The target is a GNAT-family N-acetylglutamate synthase from Bacillales.

Target sequence: MLHIVKAKLDDLQWINSQYEKADFVPSHLDNEEIGIAYFNGQKAGLGRLVKVDENTFEMGGIYTLEDYRGKKIADSIVAFLIKEARKLQIQNVYCIPFEHLKPFYSKHGFQEVVDLAAVPKLVIDKYNWCLEQYDIKTLLMKL

Starting minibinder: MTELERKVKSLEHGSDYDVIMTYWLKRQSRILLREKGYTPQEALDYLVRALESKGLPVPEHKQEHIMRIIKKVAAE

Structure prediction before any mutation:
């Protein structure tokens, strides 16, 4: 059965072993909310909300372990993180997905940002930086 | 299809920023170490300045991560 739990400090070594496999920046948990997916009692995936400022988080680091793909684990992680954001009364949640992931985030309630002037500076700087690096287009989306 | 495009298609749902950053760090490290003759510390200093000039803070734990990537590339 599939369930998602909020990460605790005891989970940090496992979390960072997964992020290191992808060469992603590791977590300290102090500015991040992390969900860990369990499928039939086994850790199967994770994802994070990374604090930008008091009112704003970025959703990212969503990773399903290879043996657990095709089981909609990422959908459950995103749903969990959205619930966590609501519990914490976070006003703004952004993501910066590759364009082909637009349908995936859209079904969870994210919408492409229209008014870029309202976006916090760090989020817009990350988005602009991503657009400068490669031919694969990214979007800026907001919950 | 580029290496980044293959990586993106192999991931079942990932953060695009983390993926792009990882490939950018590796590509830049290869250029700095192999074409420009930088030491690992010189490469780190360069990459930190480049990111900060674009408004992307690089606190100590991110610098440690970048150095790990640089050293992986140096060992290739």
């Amino acid at each position: 059965m599939l369930h998602i739990v909020k990460a605790k400090l005891d989970d940090l070594q496992w979390i960072n072993s997964q992020y290191e496999k992808a060469d992603f920046v590791p977590s300290h948990l102090d500015n991040e909310e992390i969900g860990i997916a369990y499928f039939n009692g086994q850790k199967a995936g994770l994802g994070r909300l990374v604090k930008v400022d008091e009112n704003t988080f970025e959703m990212g680091g969503i990773y399903t372990l290879e043996d657990y793909r095709g089981k909609k684990i990422a959908d459950s992680i995103v749903a969990f993180l959205i619930k966590e954001a609501r519990k914490l009364q976070i006003q703004n949640v952004y993501c910066i997905p590759f364009e082909h992931l637009k349908p995936f985030y859209s079904k969870h309630g994210f919408q492409e940002v229209v008014d870029l002037a309202a976006v916090p500076k760090l989020v817009i700087d990350k988005y602009n930086w991503c657009l400068e690096q490669y031919d694969i287009k990214t979007l800026l989306m907001k919950l | 299809m580029t290496e980044l495009e293959r990586k993106v298609k192999s991931l079942e749902h990932g953060s695009d920023y983390d993926v792009i950053m990882t490939y950018w760090l590796k590509r830049q490290s290869r250029i700095l170490l192999r074409e420009k003759g930088y030491t690992p510390q010189e490469a780190l200093d360069y990459l930190v300045r480049a990111l900060e000039s674009k408004g992307l803070p690089v606190p100590e734990h991110k610098q440690e991560h970048i150095m790990r990537i640089i050293k992986k590339v140096a060992a290739e």

All structures and binding outcomes here are computed, not measured.

## Variant 1: Asp18Gly and Leu51Phe

In the starting binder, our first lead, Asp18 in helix 2 forms a salt bridge with target Arg48 and touches Phe24. Leu51 in helix 3 rests against target Trp129. Given Asp18Gly and Leu51Phe, the variant is expected to fall far short of the current lead in binding.

Gly18 only grazes the target, and Phe51 finds no stable partner. Losing the salt bridge and putting flexible glycine in a helix are plausible costs, though neither change is tested alone.

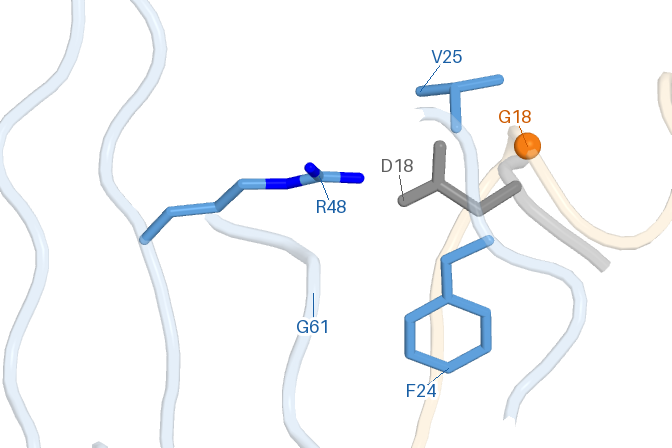
Asp18Gly beside target Phe24, Val25 and Arg48, with the old side chain gray, the new residue orange and target residues blue. These views use one predicted model apiece and draw its polar contacts as dashes; some don't hold up in repeat predictions, and the text doesn't count them.

## Variant 2: Glu5Arg and Leu56Lys

Glu5 in helix 1 touches target Ile136, while loop residue Leu56 lies against target Asp125, Lys126 and Trp129. The predicted binding outlook for this pair is strongly negative.

Arg5 still reaches Ile136, but Lys56 only brushes Trp129, and binder Leu51 and Lys54 lose that ring too. A positive charge probably sits poorly on a hydrophobic patch beside target Lys126.

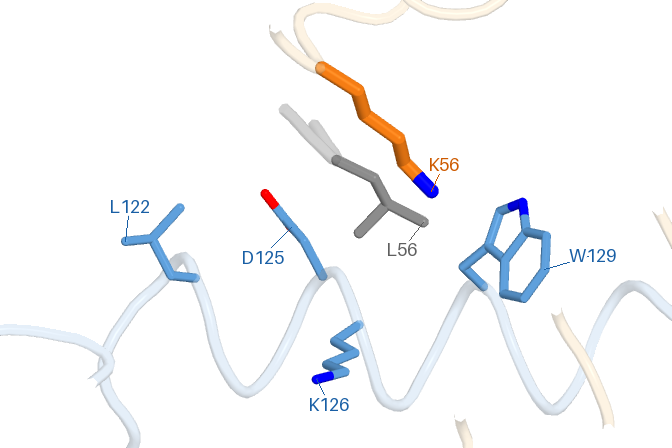
Leu56Lys near target Asp125, Lys126 and Trp129.

## Variant 3: Ile20Ser

Ile20 in helix 2 nestles among target Phe98, Trp129, Cys130, Gln133 and Tyr134. Basically, Ile20Ser pushes predicted binding sharply downward.

The variant cannot be placed reliably on the target. Small, polar serine presumably leaves this largely aromatic pocket unfilled, removing an anchor.

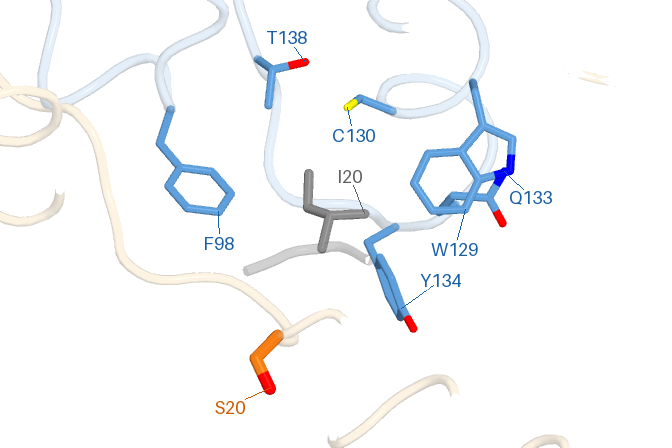
Ile20Ser, overlaid on the lead's pose, among target Phe98, Trp129 and Tyr134.

## Variant 4: Lys26His and Leu56Val

Lys26 in helix 2 forms a salt bridge with target Asp23, and Leu56 spans target Asp125, Lys126 and Trp129. Together, these changes are a large predicted loss for binding.

His26 offers Asp23 a hydrogen bond in place of the charge pair, and the shorter Val56 reaches only Trp129. Either reduced contact could be responsible.

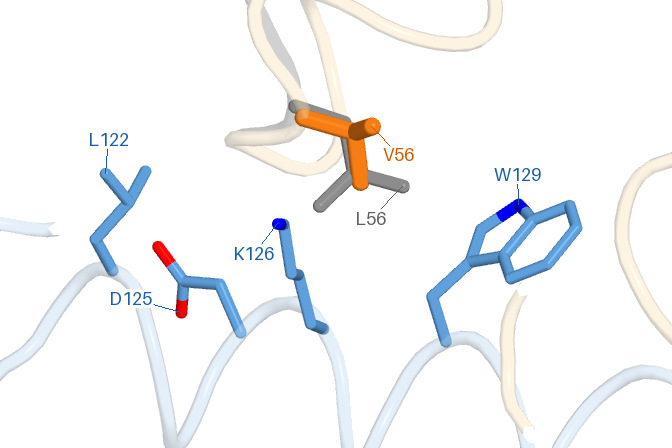
Leu56Val beside target Asp125, Lys126 and Trp129.

## Variant 5: Val8Asp and Leu51Met

Val8 in helix 1 touches target Phe98, and Leu51 touches target Trp129. Introduced into the binder, Val8Asp and Leu51Met leave predicted affinity about the same, so the starting design stays the lead.

Neither new residue holds a lasting contact, which suggests that both old contacts are dispensable in this background.

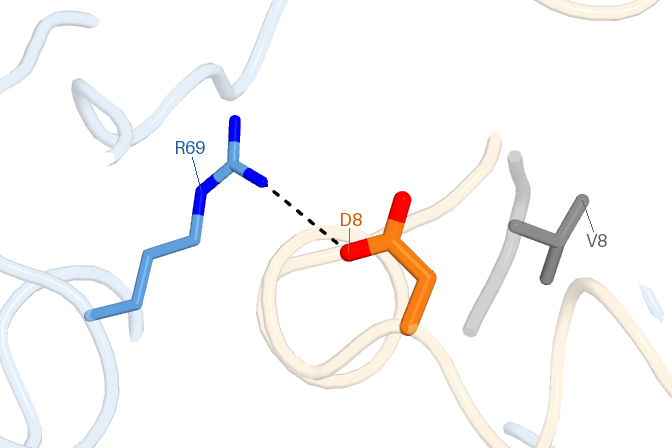
Val8Asp with target Arg69, the old binder overlaid on the new pose.

## Variant 6: Leu4Phe

Leu4 in helix 1 lies against target Tyr134 and Ile136. Given Leu4Phe, the variant is expected to surpass the current lead in binding, and it takes over.

Phe4 keeps both partners and adds target Phe98. Binder Val8 gains contacts with target His100 and Ile136, and binder Leu11 reaches Phe98. The larger ring probably covers this aromatic surface more completely.

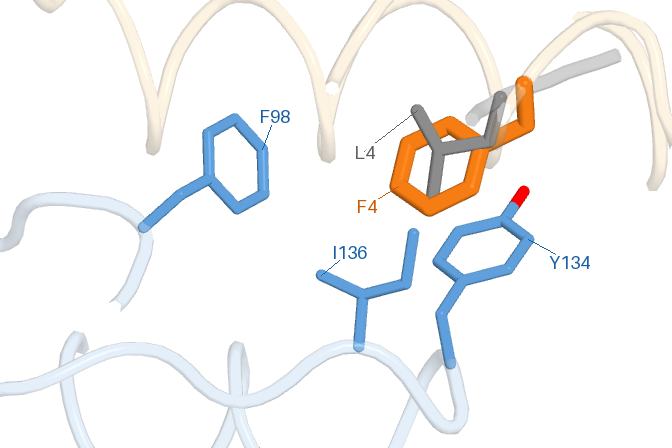
Leu4Phe with target Phe98, Tyr134 and Ile136.

## Variant 7: Lys54Ser

Lys54 in helix 3 leans on target Trp129 and pairs with Glu132. The binding outlook for Lys54Ser is computed as neutral, and the change is not kept.

Ser54 only skims target Asp125 and Trp129. The salt bridge apparently adds little, perhaps because water competes for both charges.

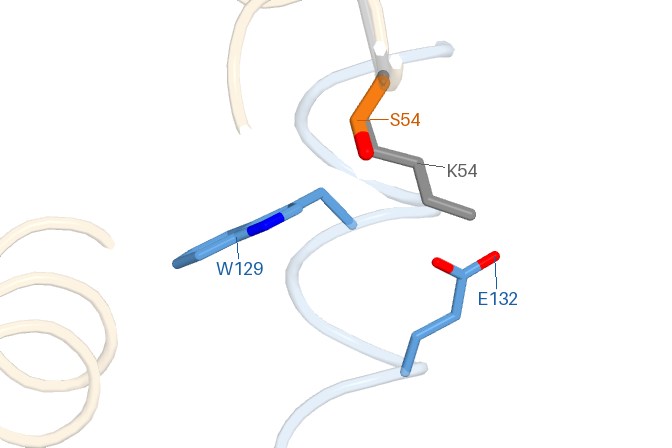
Lys54Ser beside target Trp129 and Glu132.

## Variant 8: His13Lys and Gly14Ile

In the binder's first loop, His13 touches target Ile62, Ala74 and Phe104, while the Gly14 backbone hydrogen-bonds to target Ile62 and Tyr105. Basically, these changes push modelled binding downward.

Both new residues make only glancing contact, and the two hydrogen bonds disappear. Lysine may suit this nonpolar patch poorly, or branched isoleucine may displace the loop.

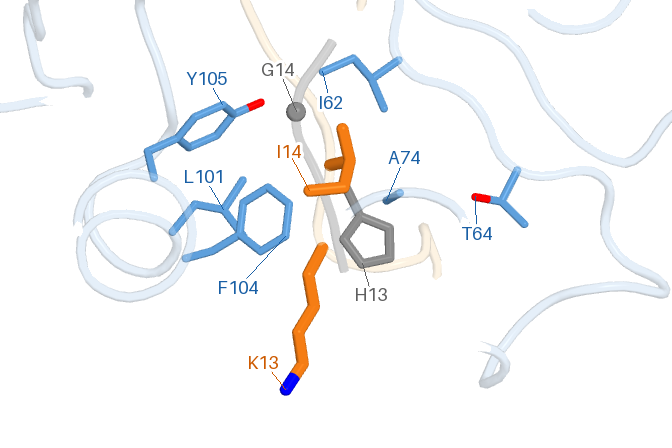
His13Lys and Gly14Ile near target Ile62, Leu101, Phe104 and Tyr105.

## Variant 9: Asp16Gly and His65Arg

Asp16, at the start of helix 2, contacts target Ile96, Pro97 and Phe98. His65 in helix 4 lies along target Asp23 through Pro26. The pair is a predicted gain for binding, and both changes join Phe4 in the lead.

Gly16 forms a backbone-to-backbone hydrogen bond with Ile96, Arg65 bonds to the target's Phe24 backbone, and binder Lys7 gains a salt bridge with Asp23. Removing a carboxylate from nonpolar surroundings may help, but the credit cannot be divided.

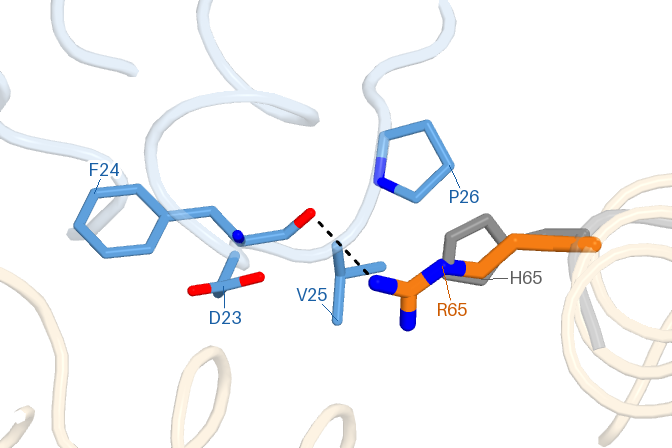
His65Arg along target Asp23, Phe24, Val25 and Pro26.

## Variant 10: Gly16Asp and Tyr23Gln

Gly16 bonds to the target's Ile96 backbone. Binder Tyr23 in helix 2 both rests on and hydrogen-bonds to target Asp23. Introduced together, these changes give a predicted affinity that is badly compromised.

Asp16 now bonds to the target's Gly61 backbone, while Gln23 keeps the hydrogen bond but loses the ring's packing. The returning charge and the missing ring may both contribute.

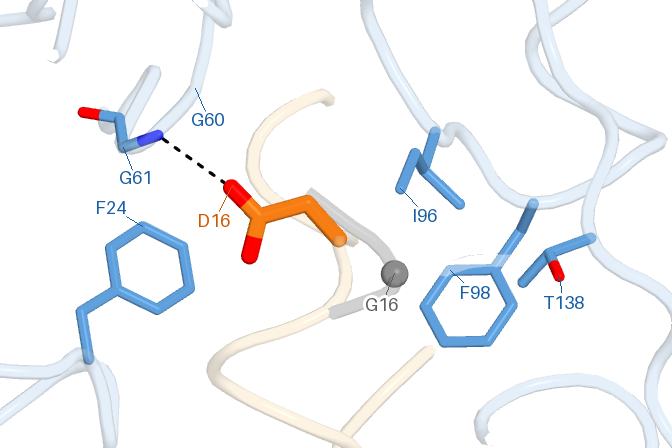
Gly16Asp among target Gly61, Ile96 and Phe98.

## Variant 11: Glu12Pro and Tyr23Phe

Loop residue Glu12 touches target Arg69, and binder Tyr23 hydrogen-bonds to target Asp23. Given Glu12Pro and Tyr23Phe, the variant is expected to bind less well than the current lead.

Pro12 still touches Arg69. Phe23, lacking the hydroxyl, leaves Asp23 and settles against target Tyr134. That lost contact is a possible cause, as is proline's constraint on the loop.

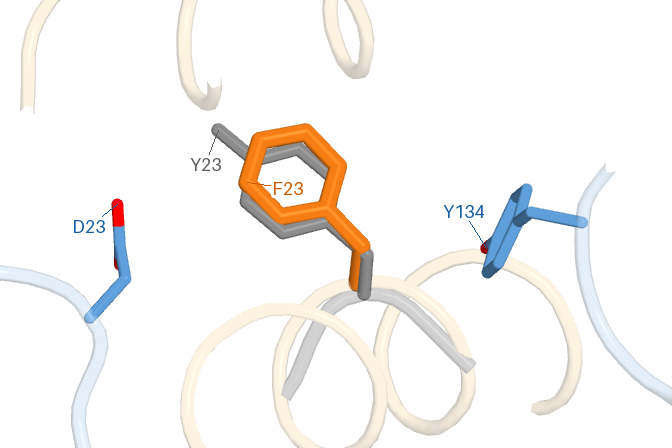
Tyr23Phe with target Asp23 and Tyr134.

## Variant 12: Gly14Pro and Val19Leu

In the current lead, Gly14 only grazes the target, while Val19 in helix 2 touches target Phe24 and Phe98. The predicted binding outlook is positive, and both changes are carried forward.

Pro14 sits against target Phe98 and Leu101, and Leu19 keeps both phenylalanines while adding target Asp23. Both plausibly fill spare room, and proline may also steady the loop in a way the earlier isoleucine cannot.

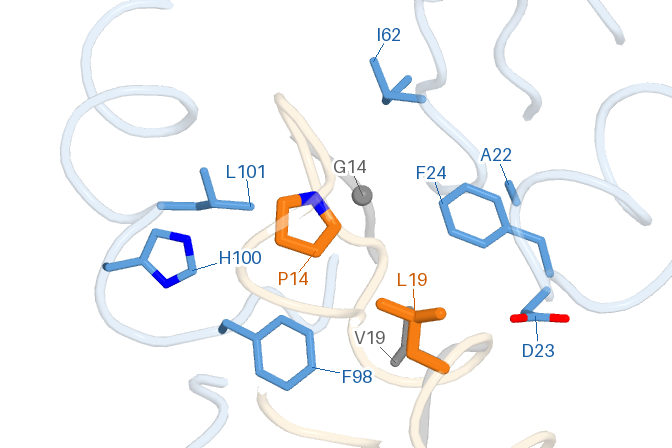
Val19Leu and Gly14Pro with target Asp23, Phe24, Phe98 and Leu101.

## Variant 13: Ser10Tyr and Glu12Tyr

Ser10 ends helix 1 and bonds through its backbone to target Arg69. Glu12 touches that arginine and hydrogen-bonds to target Thr64 and Gly70. Basically, the two tyrosines drive predicted binding far downward.

No dependable pose emerges, so contacts cannot explain the result. Two bulky rings may simply not fit this polar turn.

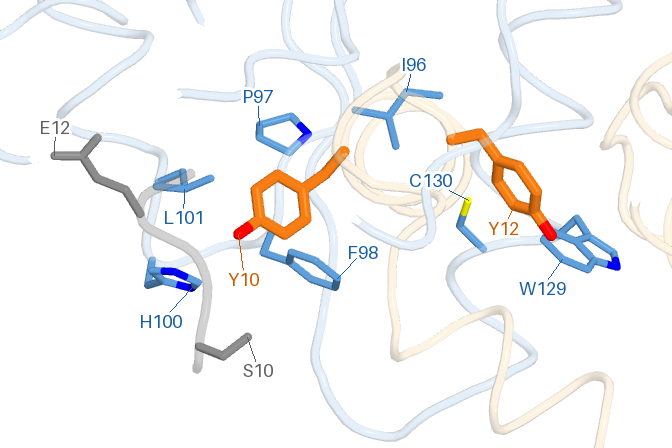
Ser10Tyr and Glu12Tyr, overlaid on the lead's pose, with target Phe98, His100 and Trp129.

## Variant 14: Lys7Val

Lys7 in helix 1 bonds to the target's Lys21 backbone, touches Ala22 and forms a salt bridge with Asp23. Lys7Val is a predicted loss for binding.

Val7 makes no persistent contact. Since this change stands alone, it suggests that lysine's reach and charge matter here.

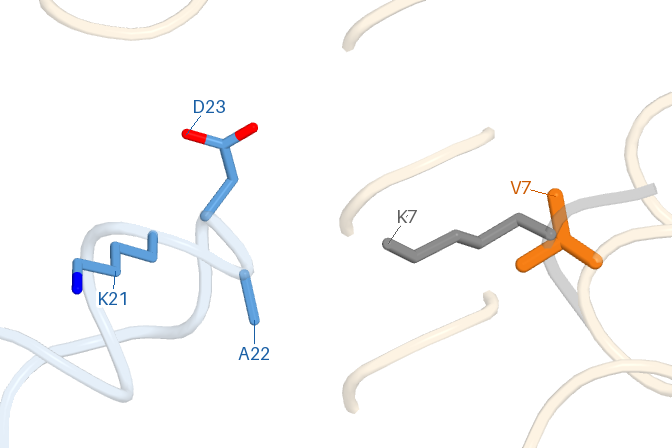
Lys7Val beside target Lys21, Ala22 and Asp23.

## Variant 15: Ile20Tyr and His61Gln

Ile20 fills the pocket between target Phe98, Trp129 and Tyr134, and His61 in helix 4 touches target His28. Introduced into the binder, these changes lower the computed affinity.

Tyr20 keeps the pocket contacts and adds target Thr138 and Ile136, while Gln61 hydrogen-bonds to His28. However, binder Tyr23 and Trp24 lose hydrogen bonds to target Tyr134 and Gln133, respectively. The bigger ring may nudge helix 2 out of position.

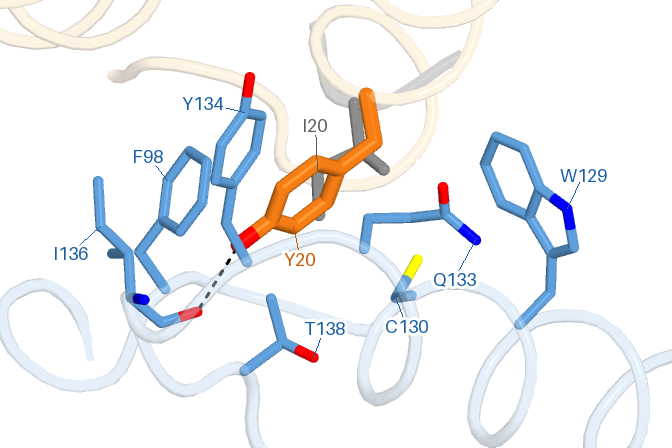
Ile20Tyr among target Phe98, Trp129, Tyr134, Ile136 and Thr138.

## Variant 16: Lys26Arg and Arg65Val

Lys26 pairs with target Asp23, while Arg65 contacts target Phe24, Val25 and Pro26. Given Lys26Arg and Arg65Val, the variant is expected to roughly equal the current lead in binding, and neither change is kept.

Arg26 preserves the salt bridge, and Val65 touches only Pro26. Arginine at 65 therefore looks nonessential, unless the two changes offset each other.

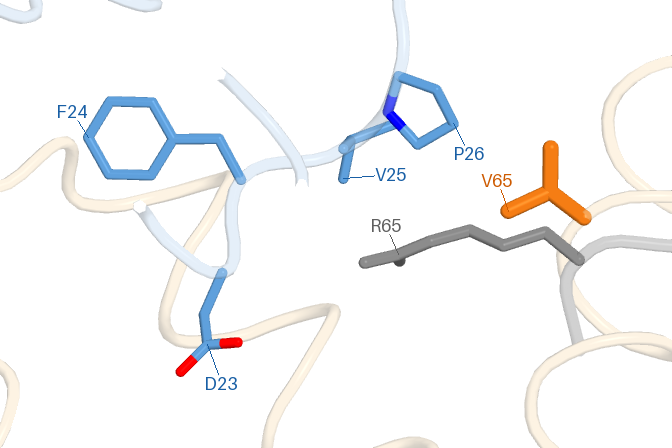
Arg65Val near target Phe24, Val25 and Pro26.

## Variant 17: Leu19Ala and Arg27Gly

Leu19 contacts target Asp23, Phe24 and Phe98. Farther along helix 2, Arg27 bonds to the target's Gln133 backbone and leans on Tyr134. The modelled binding outlook is strongly negative.

Ala19 retains only the phenylalanines, Gly27 loses its hold, and binder Phe4 leaves Phe98. Thinner packing and a helix loosened by glycine could both contribute.

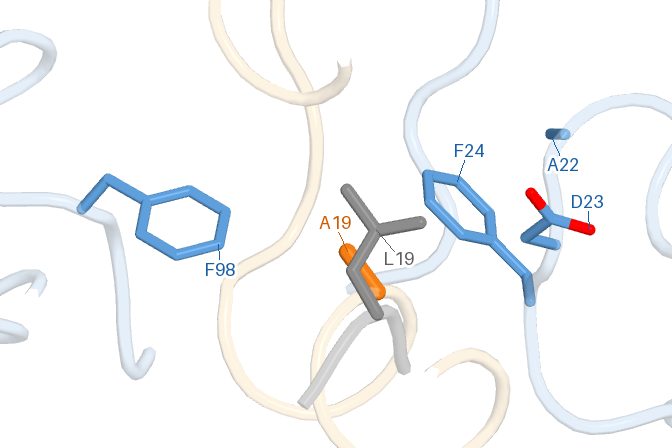
Leu19Ala with target Asp23, Phe24 and Phe98.

## Variant 18: Val8Glu and Lys26Asn

Val8 now touches target Phe98 and Ile136, and Lys26 pairs with target Asp23. Basically, these changes send expected binding steeply downward.

Glu8 keeps Phe98 and trades Ile136 for a hydrogen bond to target His100. Asn26 and binder Tyr23 both lose Asp23. Because an acid at position 8 is tolerated in variant 5, the losses around Asp23 seem the likelier cause, although the backgrounds differ.

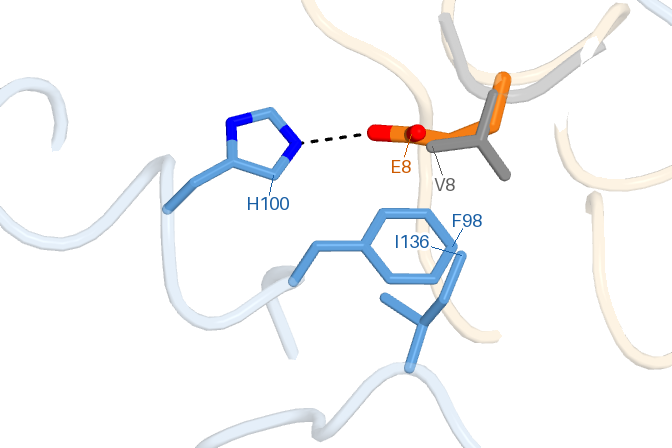
Val8Glu beside target Phe98, His100 and Ile136.

## Variant 19: Ser15Glu and Leu19Glu

Loop residue Ser15 touches target Phe24, and Leu19 sits among target Asp23, Phe24 and Phe98. The two glutamates are a large predicted loss for binding.

The binder has no trustworthy placement. Burying negative charges against aromatic rings and near Asp23 is probably too costly.

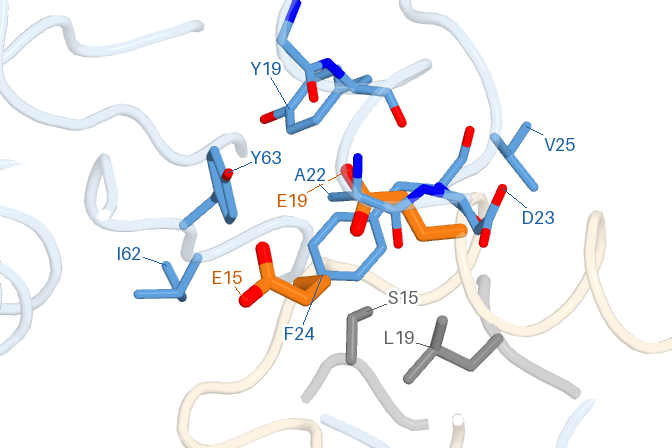
Ser15Glu and Leu19Glu, overlaid on the lead's pose, near target Asp23, Phe24 and Tyr63.

## What this target wants

The best design overall is variant 12, which carries Leu4Phe, Gly14Pro, Asp16Gly, Val19Leu and His65Arg. It is predicted to bind far better than the start, with a confidently modelled interface.

Final sequence: MTEFERKVKSLEHPSGYDLIMTYWLKRQSRILLREKGYTPQEALDYLVRALESKGLPVPEHKQERIMRIIKKVAAE

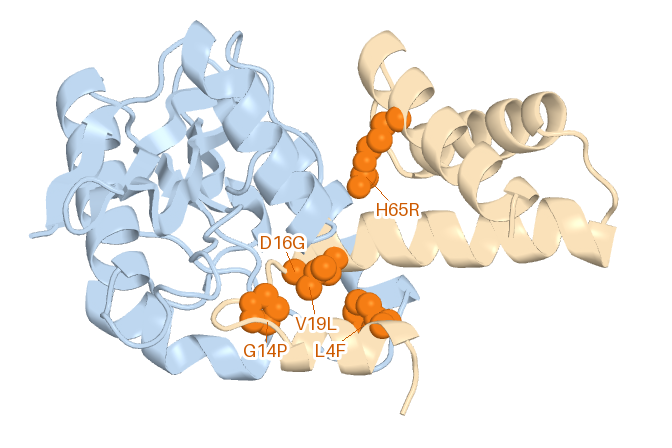
The final complex, with the target pale blue, the binder pale orange and side chains that differ from the start as orange spheres.

The predictions favor a well-fitted hydrophobic core against target Phe24, Phe98, Trp129 and Tyr134. On the binder, that means isoleucine at 20 and phenylalanine at 4, both supported by single changes. Paired changes also point to leucine at 19 and 56, proline at 14 and glycine at 16.

Around that core, they favor partners for target Asp23: lysine at 7, a positive charge at 26 and tyrosine at 23. Binder Asp18, which pairs with target Arg48, looks worth keeping, as do Glu12, His13 and Arg27, though none is tested alone. Positions 54 and 65 appear more forgiving.

The predictions disfavor a small polar or oversized residue at 20, charges at the hydrophobic positions 19 and 56, paired bulky rings at 10 and 12, and glycine in place of the interacting side chains at 18 and 27.